Designing a minibinder against a Flavobacteriales plasmid stabilization protein

The target, a plasmid stabilization protein: MKFKVLADPRVQLDLQEAMDFLKSRRKGLELRFIADYKNCLRILGTNPFFDVRYNEIRCLPLQVFKYLIRFKVDEENKTVIVITVISTYRDPKTSWLQK

The starting binder, 67 residues long: DVFQLTEDRFGVLLFDDNGIPQLYLLYKKNKDGKYVKVKKIISPDAPSDIEKEAEKMAEDYIKEISN

Backbone model:
């Protein structure tokens, strides 16, 4: 079963902020970040049915970086709508540096 | 790989044989309806022709989504 994955326009700002931050910590991390994100889009297109957390919002963590994709699933139209991409390292100061 | 990000943006990612990302291009549709490259990140270890390869992939994708 395949789902179309579309992101809210604000997600571009979320991605840019994450890439800028990671690049500022070490050049090259921004490339790894967007690759991690793209792989998560593939996962969501294949099976997006992760547990609902709040108000139909579901979450998928990136594999390498401490970021969380927040999304909704429109089953009728077979579409995943990515709403935001947020950092989860906010409380632990250095946890975002996952390889 | 070419992947849609938002309604008016798509990305191009290329990897080496070990799966390490070497290039990312971001294209955005402008007010005239034409896609333009707005971001480029290339690993210093990338082959010298990698950008030409990625631009061809982007052009092919633009033709595909314009039908």
């Amino acid at each position: 079963m395949k789902f179309k994955v579309l992101a809210d326009p604000r997600v571009q700002l979320d991605l840019q902020e994450a890439m800028d931050f990671l690049k500022s910590r070490r050049k090259g991390l921004e490339l790894r970040f967007i690759a991690d994100y793209k792989n998560c889009l593939r996962i969501l297109g294949t099976n997006p049915f992760f547990d609902v957390r709040y108000n139909e919002i579901r979450c998928l963590p990136l594999q390498v970086f401490k970021y969380l994709i927040r999304f909704k699933v429109d089953e009728e139209n077979k579409t995943v709508i990515v709403i935001t991409v947020i950092s989860t390292y906010r409380d632990p100061k250095t946890s975002w540096l996952q390889k | 790989d070419v992947f849609q990000l938002t309604e008016d943006r798509f990305g191009v990612l290329l990897f080496d044989d070990n799966g390490i990302p070497q290039l990312y291009l971001l294209y955005k549709k402008n007010k005239d309806g034409k896609y333009v490259k707005v971001k480029k990140i290339i690993s210093p270890d990338a082959p010298s022709d990698i950008e030409k390869e990625a631009e061809k992939m982007a052009e092919d994708y633009i033709k595909e989504i314009s039908n």

The site combines a target strand around Ala7 with helical surfaces, where nonpolar Met19, Leu31, Ile34 and Ala35 lie among polar Gln12, Gln16, Arg32 and Lys38. All structures and binding effects here are computed, not measured. Mutations are always in the binder, and each mutant is compared with its parent sequence, the best design so far.

1. Ile41, on strand 4, rests against target Glu30 and Leu31. With tyrosine in its place, is the binder likely to gain or lose affinity? Lose heavily, the prediction says. No reliable binding pose emerges, perhaps because this spot suits a compact, nonpolar side chain.

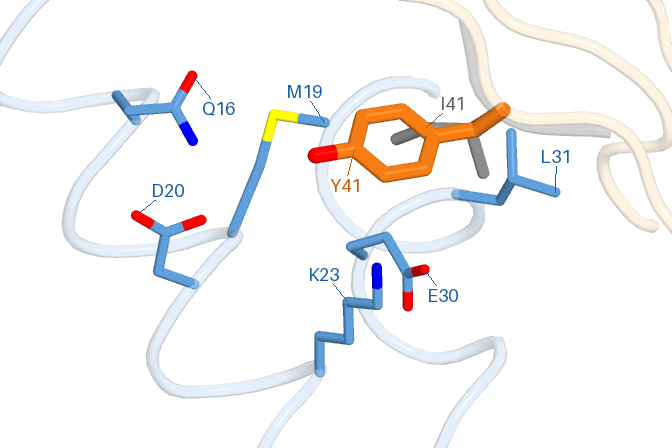
Tyrosine (orange) in place of Ile41 (gray), overlaid on the parent pose, with target residues including Glu30 and Leu31 (blue). Only one of the repeated predictions is pictured each time, with dashes for its possible hydrogen bonds; the discussion ignores those that don't recur across predictions.

2. Loop residue Ile20 grazes target Arg32, while Val38 on strand 4 has no steady partner. Do glutamate in place of Ile20 and isoleucine in place of Val38 favor binding or disfavor it? They are predicted to favor it, and both enter the parent sequence. Glu20 forms a salt bridge with Arg32, the likelier cause, since Ile38 also lacks steady contact.

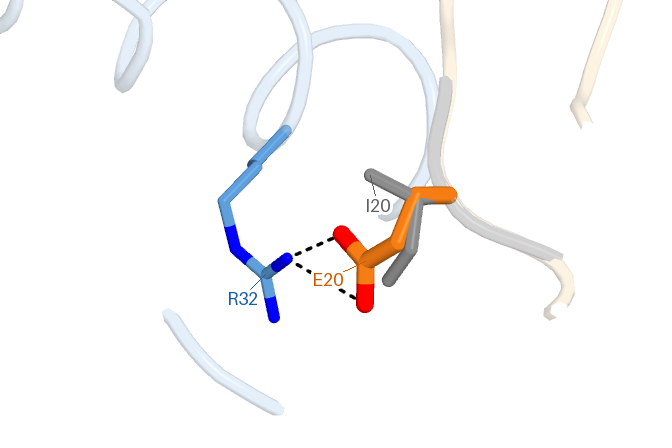
Glutamate in place of Ile20, with target Arg32.

3. Loop residue Glu7 brushes target Leu6, and Phe15 on strand 2 covers target Ala35. With arginine in place of Glu7 and methionine in place of Phe15, is binding more or less avid? Apparently neither in the prediction, so the parent stays. Binder Leu13 loses its packing against target Ile34, but Met15 still covers Ala35, suggesting that another nonpolar group can serve.

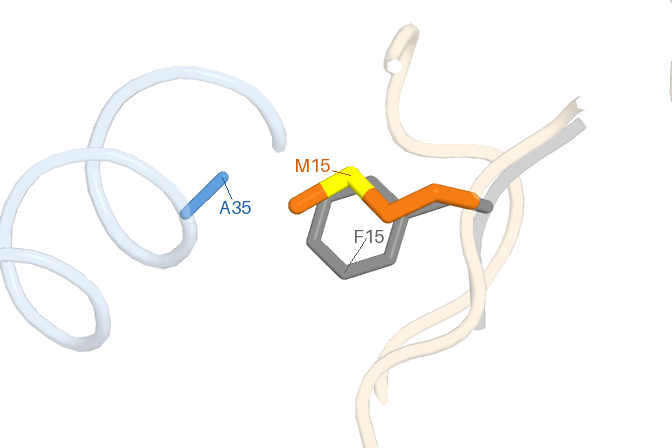
Methionine in place of Phe15, with target Ala35.

4. Glu20 pairs with target Arg32, and Tyr24 on strand 3 lies against target Met19 and Ile34. Do valine in place of Glu20 and lysine in place of Tyr24 damage binding? They do: predicted binding suffers badly, with no dependable pose. Removing a salt bridge and putting charge against a nonpolar patch could both contribute.

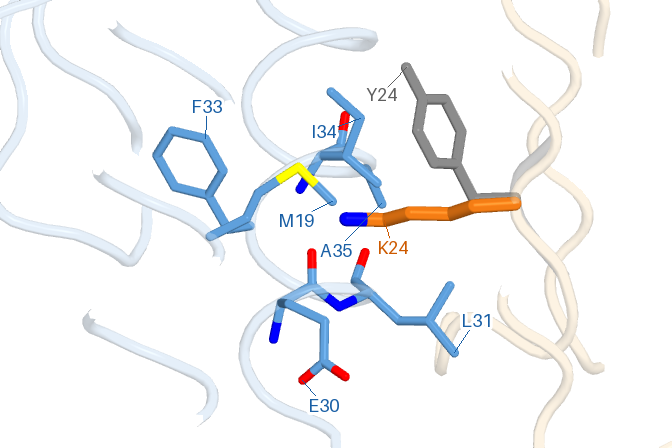
Lysine in place of Tyr24, overlaid on the parent pose near target Met19 and Ile34.

5. Leu5 on strand 1 touches target Tyr37 and shares a backbone hydrogen bond with target Ala7; Leu23 on strand 3 skims target Leu31. What is the verdict on glutamate in place of Leu5 and alanine in place of Leu23? Unfavorable: much weaker predicted binding. The backbone bond and light Leu31 contact survive, but the Tyr37 packing goes, and binder Tyr24 slips off target Met19. Burying a carboxylate may be the main cost.

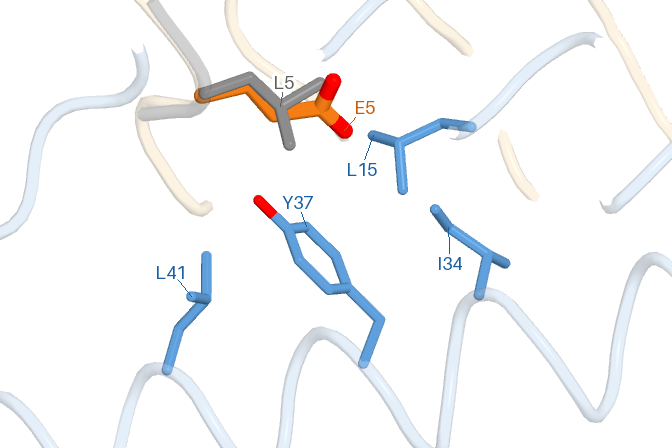
Glutamate in place of Leu5, with target Leu15, Ile34, Tyr37 and Leu41.

6. Thr6 on strand 1 meets target Ala7, Leu13 on strand 2 meets target Ile34, Ala35 and Lys38, and Ile41 meets target Glu30 and Leu31. Does affinity rise or fall with valine in place of Thr6, methionine in place of Leu13 and asparagine in place of Ile41? It is expected to fall sharply, and the pose becomes uncertain. Losing Ile41 is a plausible cause, given the first mutant, but is not isolated here.

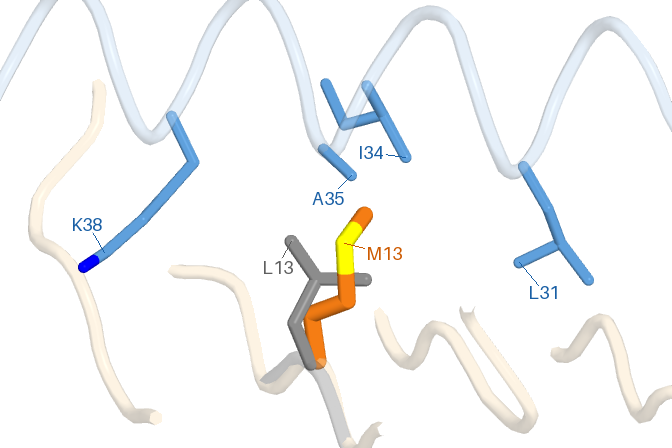
Methionine in place of Leu13, overlaid on the parent pose near target Ile34, Ala35 and Lys38.

7. Phe3 on strand 1 leans on target Lys38 and Leu41, and Ile41 on target Glu30 and Leu31. Do tyrosine in place of Phe3 and asparagine in place of Ile41 favor binding or disfavor it? They strongly disfavor it in the model, leaving no trustworthy pose. Polar Asn41 is again suspect, though the added hydroxyl may also matter.

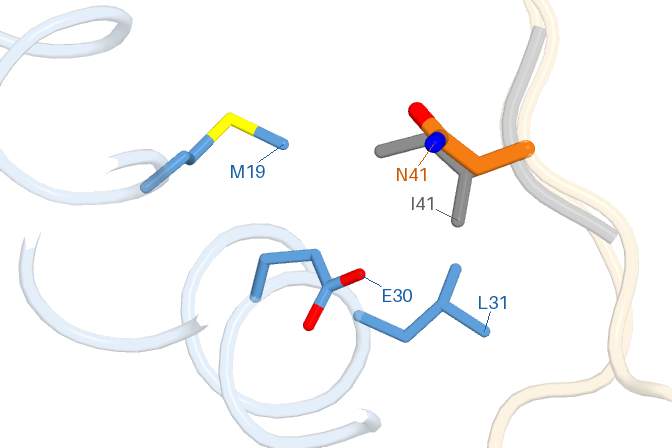
Asparagine in place of Ile41, overlaid on the parent pose near target Met19, Glu30 and Leu31.

8. Glu7 grazes target Leu6, Gln22 on strand 3 grazes target Leu31, and Lys39 on strand 4 hydrogen-bonds to target Gln16. With tryptophan in place of Glu7, valine in place of Gln22 and threonine in place of Lys39, is binding more or less avid? Less avid, as modelled. The new residues only brush target Pro9, Leu31 and Gln16, respectively, while binder Leu5 gains contact with target Leu15. These contacts single out no cause.

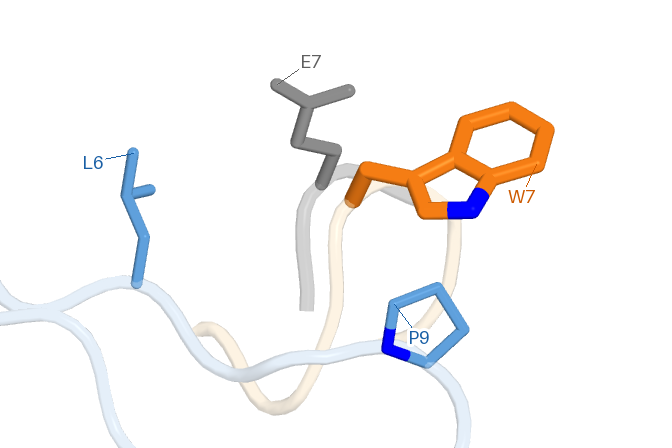
Tryptophan in place of Glu7, with target Leu6 and Pro9.

9. Arg9 on strand 2 lies against target Gln12 and Tyr24 against target Met19 and Ile34, while loop residue Pro44 has no steady contact. Do serine in place of Arg9, phenylalanine in place of Tyr24 and aspartate in place of Pro44 damage binding? They don't; predicted binding improves, and all three are carried forward. Asp44 forms a salt bridge with target Lys27, Phe24 keeps Ile34, and Ser9 scarcely reaches Gln12. Binder Leu26 and Lys39 now cover Gln12 and Met19, respectively. The charge pair and the repacking may both help.

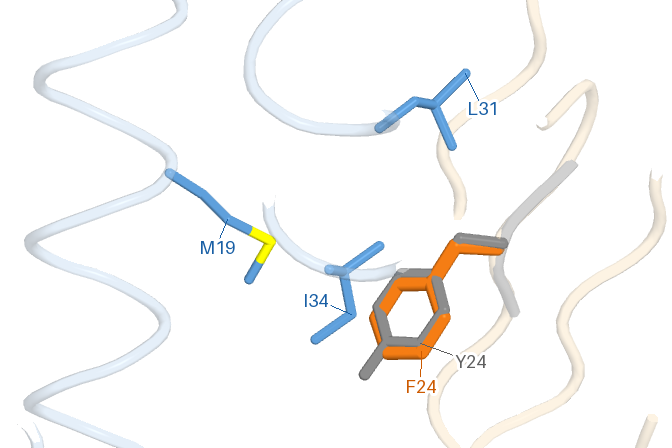
Phenylalanine in place of Tyr24, with target Met19, Leu31 and Ile34.

10. Loop residue Pro21 nestles against target Leu31, Arg32 and Ala35, while Gln22 and Ile38 skim target Leu31 and Gln12, respectively. What is the verdict on aspartate in place of Pro21 and valines in place of Gln22 and Ile38? Unfavorable: far weaker computed binding. Asp21 and Val22 make only glancing contacts, and Val38 no steady one. Binder Thr6 and Ser9 engage Gln12, but Phe3 loses target Leu41, Phe15 loses Ala35, and Glu20 loses its salt bridge. Rigid, nonpolar proline probably helps seat this region.

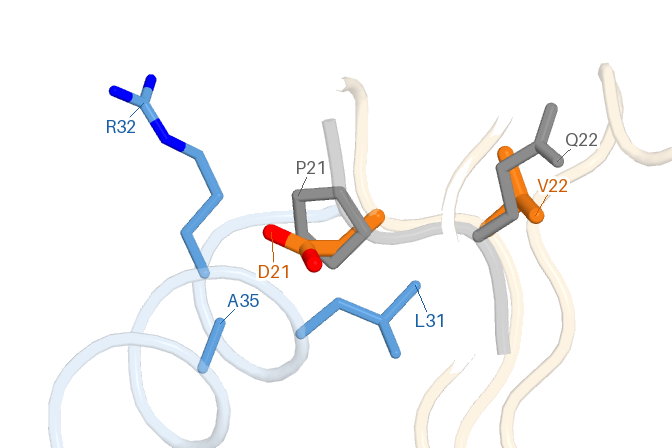
Aspartate in place of Pro21 and valine in place of Gln22, with target Leu31, Arg32 and Ala35.

11. Phe3 rests on target Lys38 and Leu41, and Lys28 on strand 3 brushes target Gln12. With glutamine in place of Phe3 and arginine in place of Lys28, is affinity gained or lost? A large loss is predicted, with no convincing pose. Since arginine preserves the charge, the missing ring is the likelier cause.

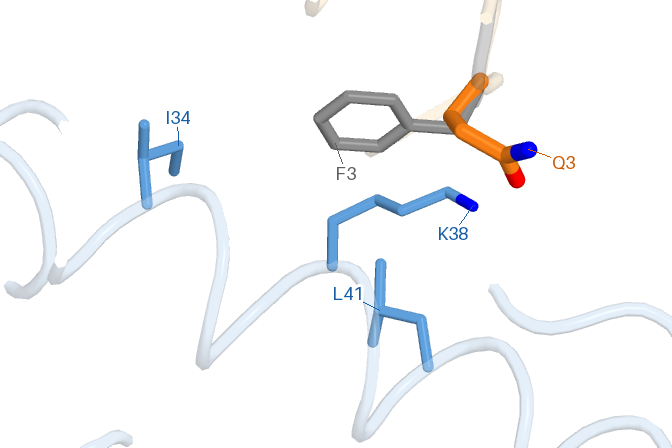
Glutamine in place of Phe3, overlaid on the parent pose near target Ile34, Lys38 and Leu41.

12. Lys39 lies along target Gln16 and Met19, hydrogen-bonding to the former. Does glycine in its place favor binding or disfavor it? Neither, it seems from the prediction, and the parent stays. Gly39 makes no steady contact, so the lysine's interactions probably add little, perhaps because water competes for the hydrogen bond.

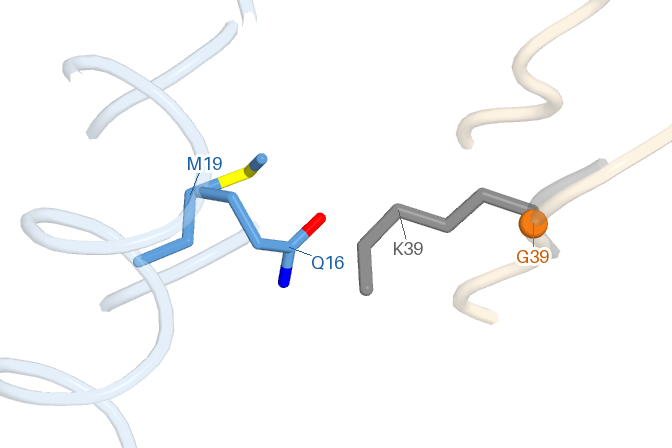
Glycine in place of Lys39, with target Gln16 and Met19.

13. With arginine in place of Phe3, the ring against target Lys38 and Leu41, is binding more or less avid? Far less avid in the model, and no reliable pose remains. Arginine likely suits the nonpolar contact poorly and may repel Lys38.

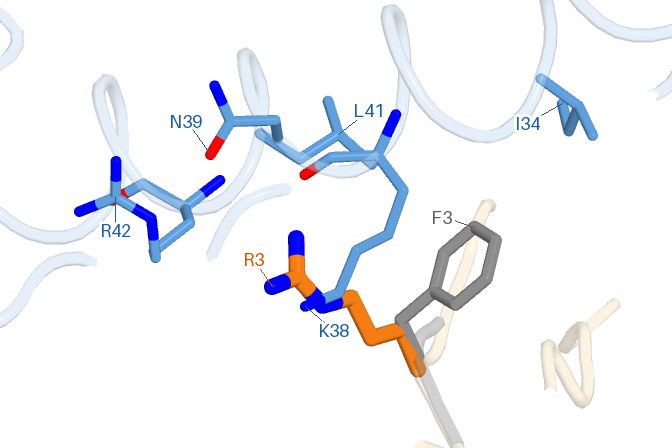
Arginine in place of Phe3, overlaid on the parent pose near target Lys38, Leu41 and Arg42.

14. Phe24 sits on target Ile34, and Lys28 grazes target Gln12. Do tryptophan in place of Phe24 and leucine in place of Lys28 damage binding? They don't; predicted binding is about level, and the parent stays. Both contacts persist, while binder Ser9 gains a hydrogen bond to Gln12 and Lys39 leaves target Met19. A larger ring apparently fits.

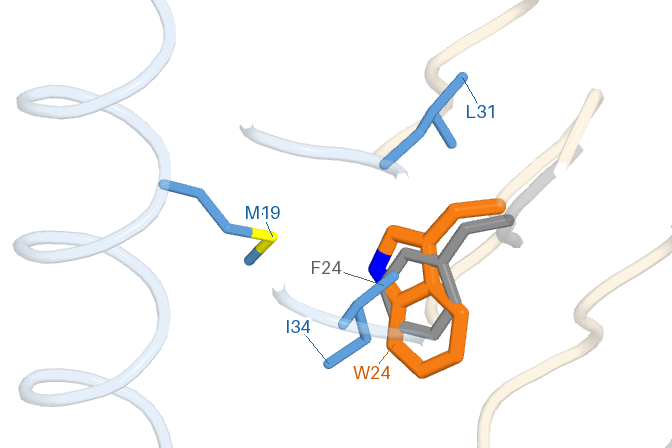
Tryptophan in place of Phe24, with target Met19, Leu31 and Ile34.

15. Asp1, opening strand 1, lies against target Lys38 and forms a salt bridge with it. What is the verdict on serine in its place? Favorable: stronger predicted binding, and Ser1 joins the parent sequence. It hydrogen-bonds to Lys38, though the contacts do not explain why this beats a salt bridge.

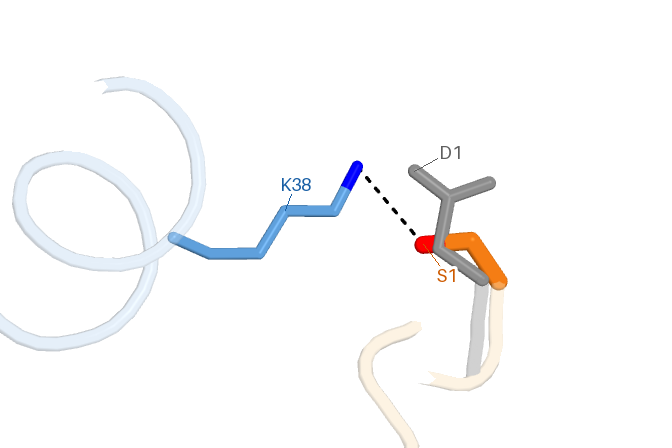
Serine in place of Asp1, with target Lys38.

16. With glutamine in place of Phe24, which covers target Ile34, is the binder likely to gain or lose affinity? It is predicted to lose a great deal, with no dependable pose. Since tyrosine, phenylalanine and tryptophan all serve here, the patch seems to need a broad nonpolar face.

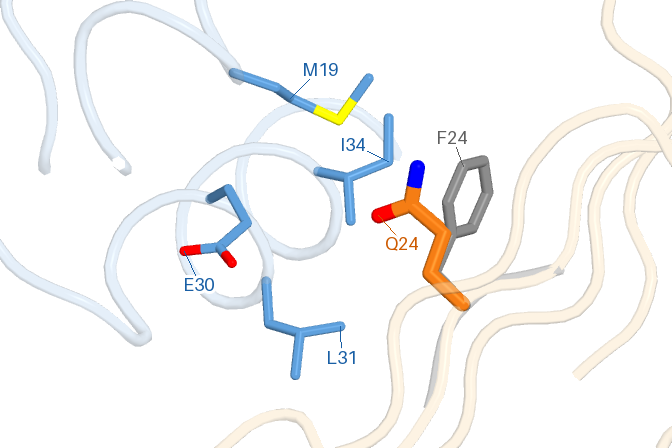
Glutamine in place of Phe24, overlaid on the parent pose near target Met19, Leu31 and Ile34.

The best design is mutant 15, which carries Ser1, Ser9, Glu20, Phe24, Ile38 and Asp44 and is predicted to bind far better than the starting binder.

Its sequence: SVFQLTEDSFGVLLFDDNGEPQLFLLYKKNKDGKYVKIKKIISDDAPSDIEKEAEKMAEDYIKEISN

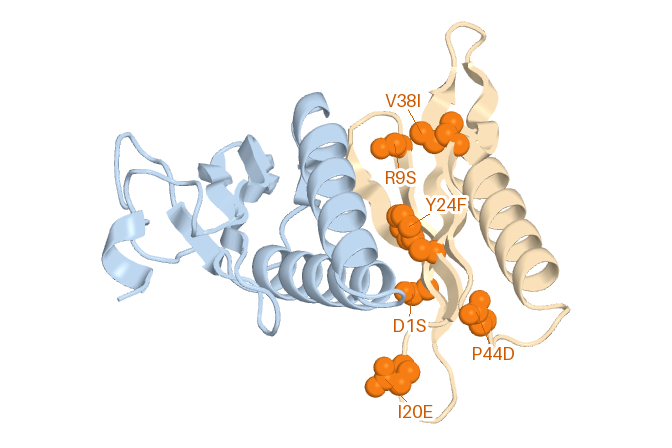
The final complex, with the target pale blue, the binder pale orange and the mutated side chains as orange spheres.

Against this target, the predictions favor a nonpolar binder face over the helix spanning target Leu31 to Leu41, alongside a backbone hydrogen bond to target Ala7. Single mutations give the clearest support for binder Phe3, Ile41 and an aromatic ring at position 24. Leu5 and Pro21 also look worth keeping, though that evidence comes from combined mutations, and Leu13 is supported mainly by its contacts.

At the rim, the predictions favor serine at position 1 and designs with acidic residues at 20 and 44, facing target Arg32 and Lys27. Position 39 appears forgiving, and position 15 seems to accept methionine. They disfavor tyrosine at 41, and designs that put charged or strongly polar side chains at binder positions 3, 5, 21, 24 or 41.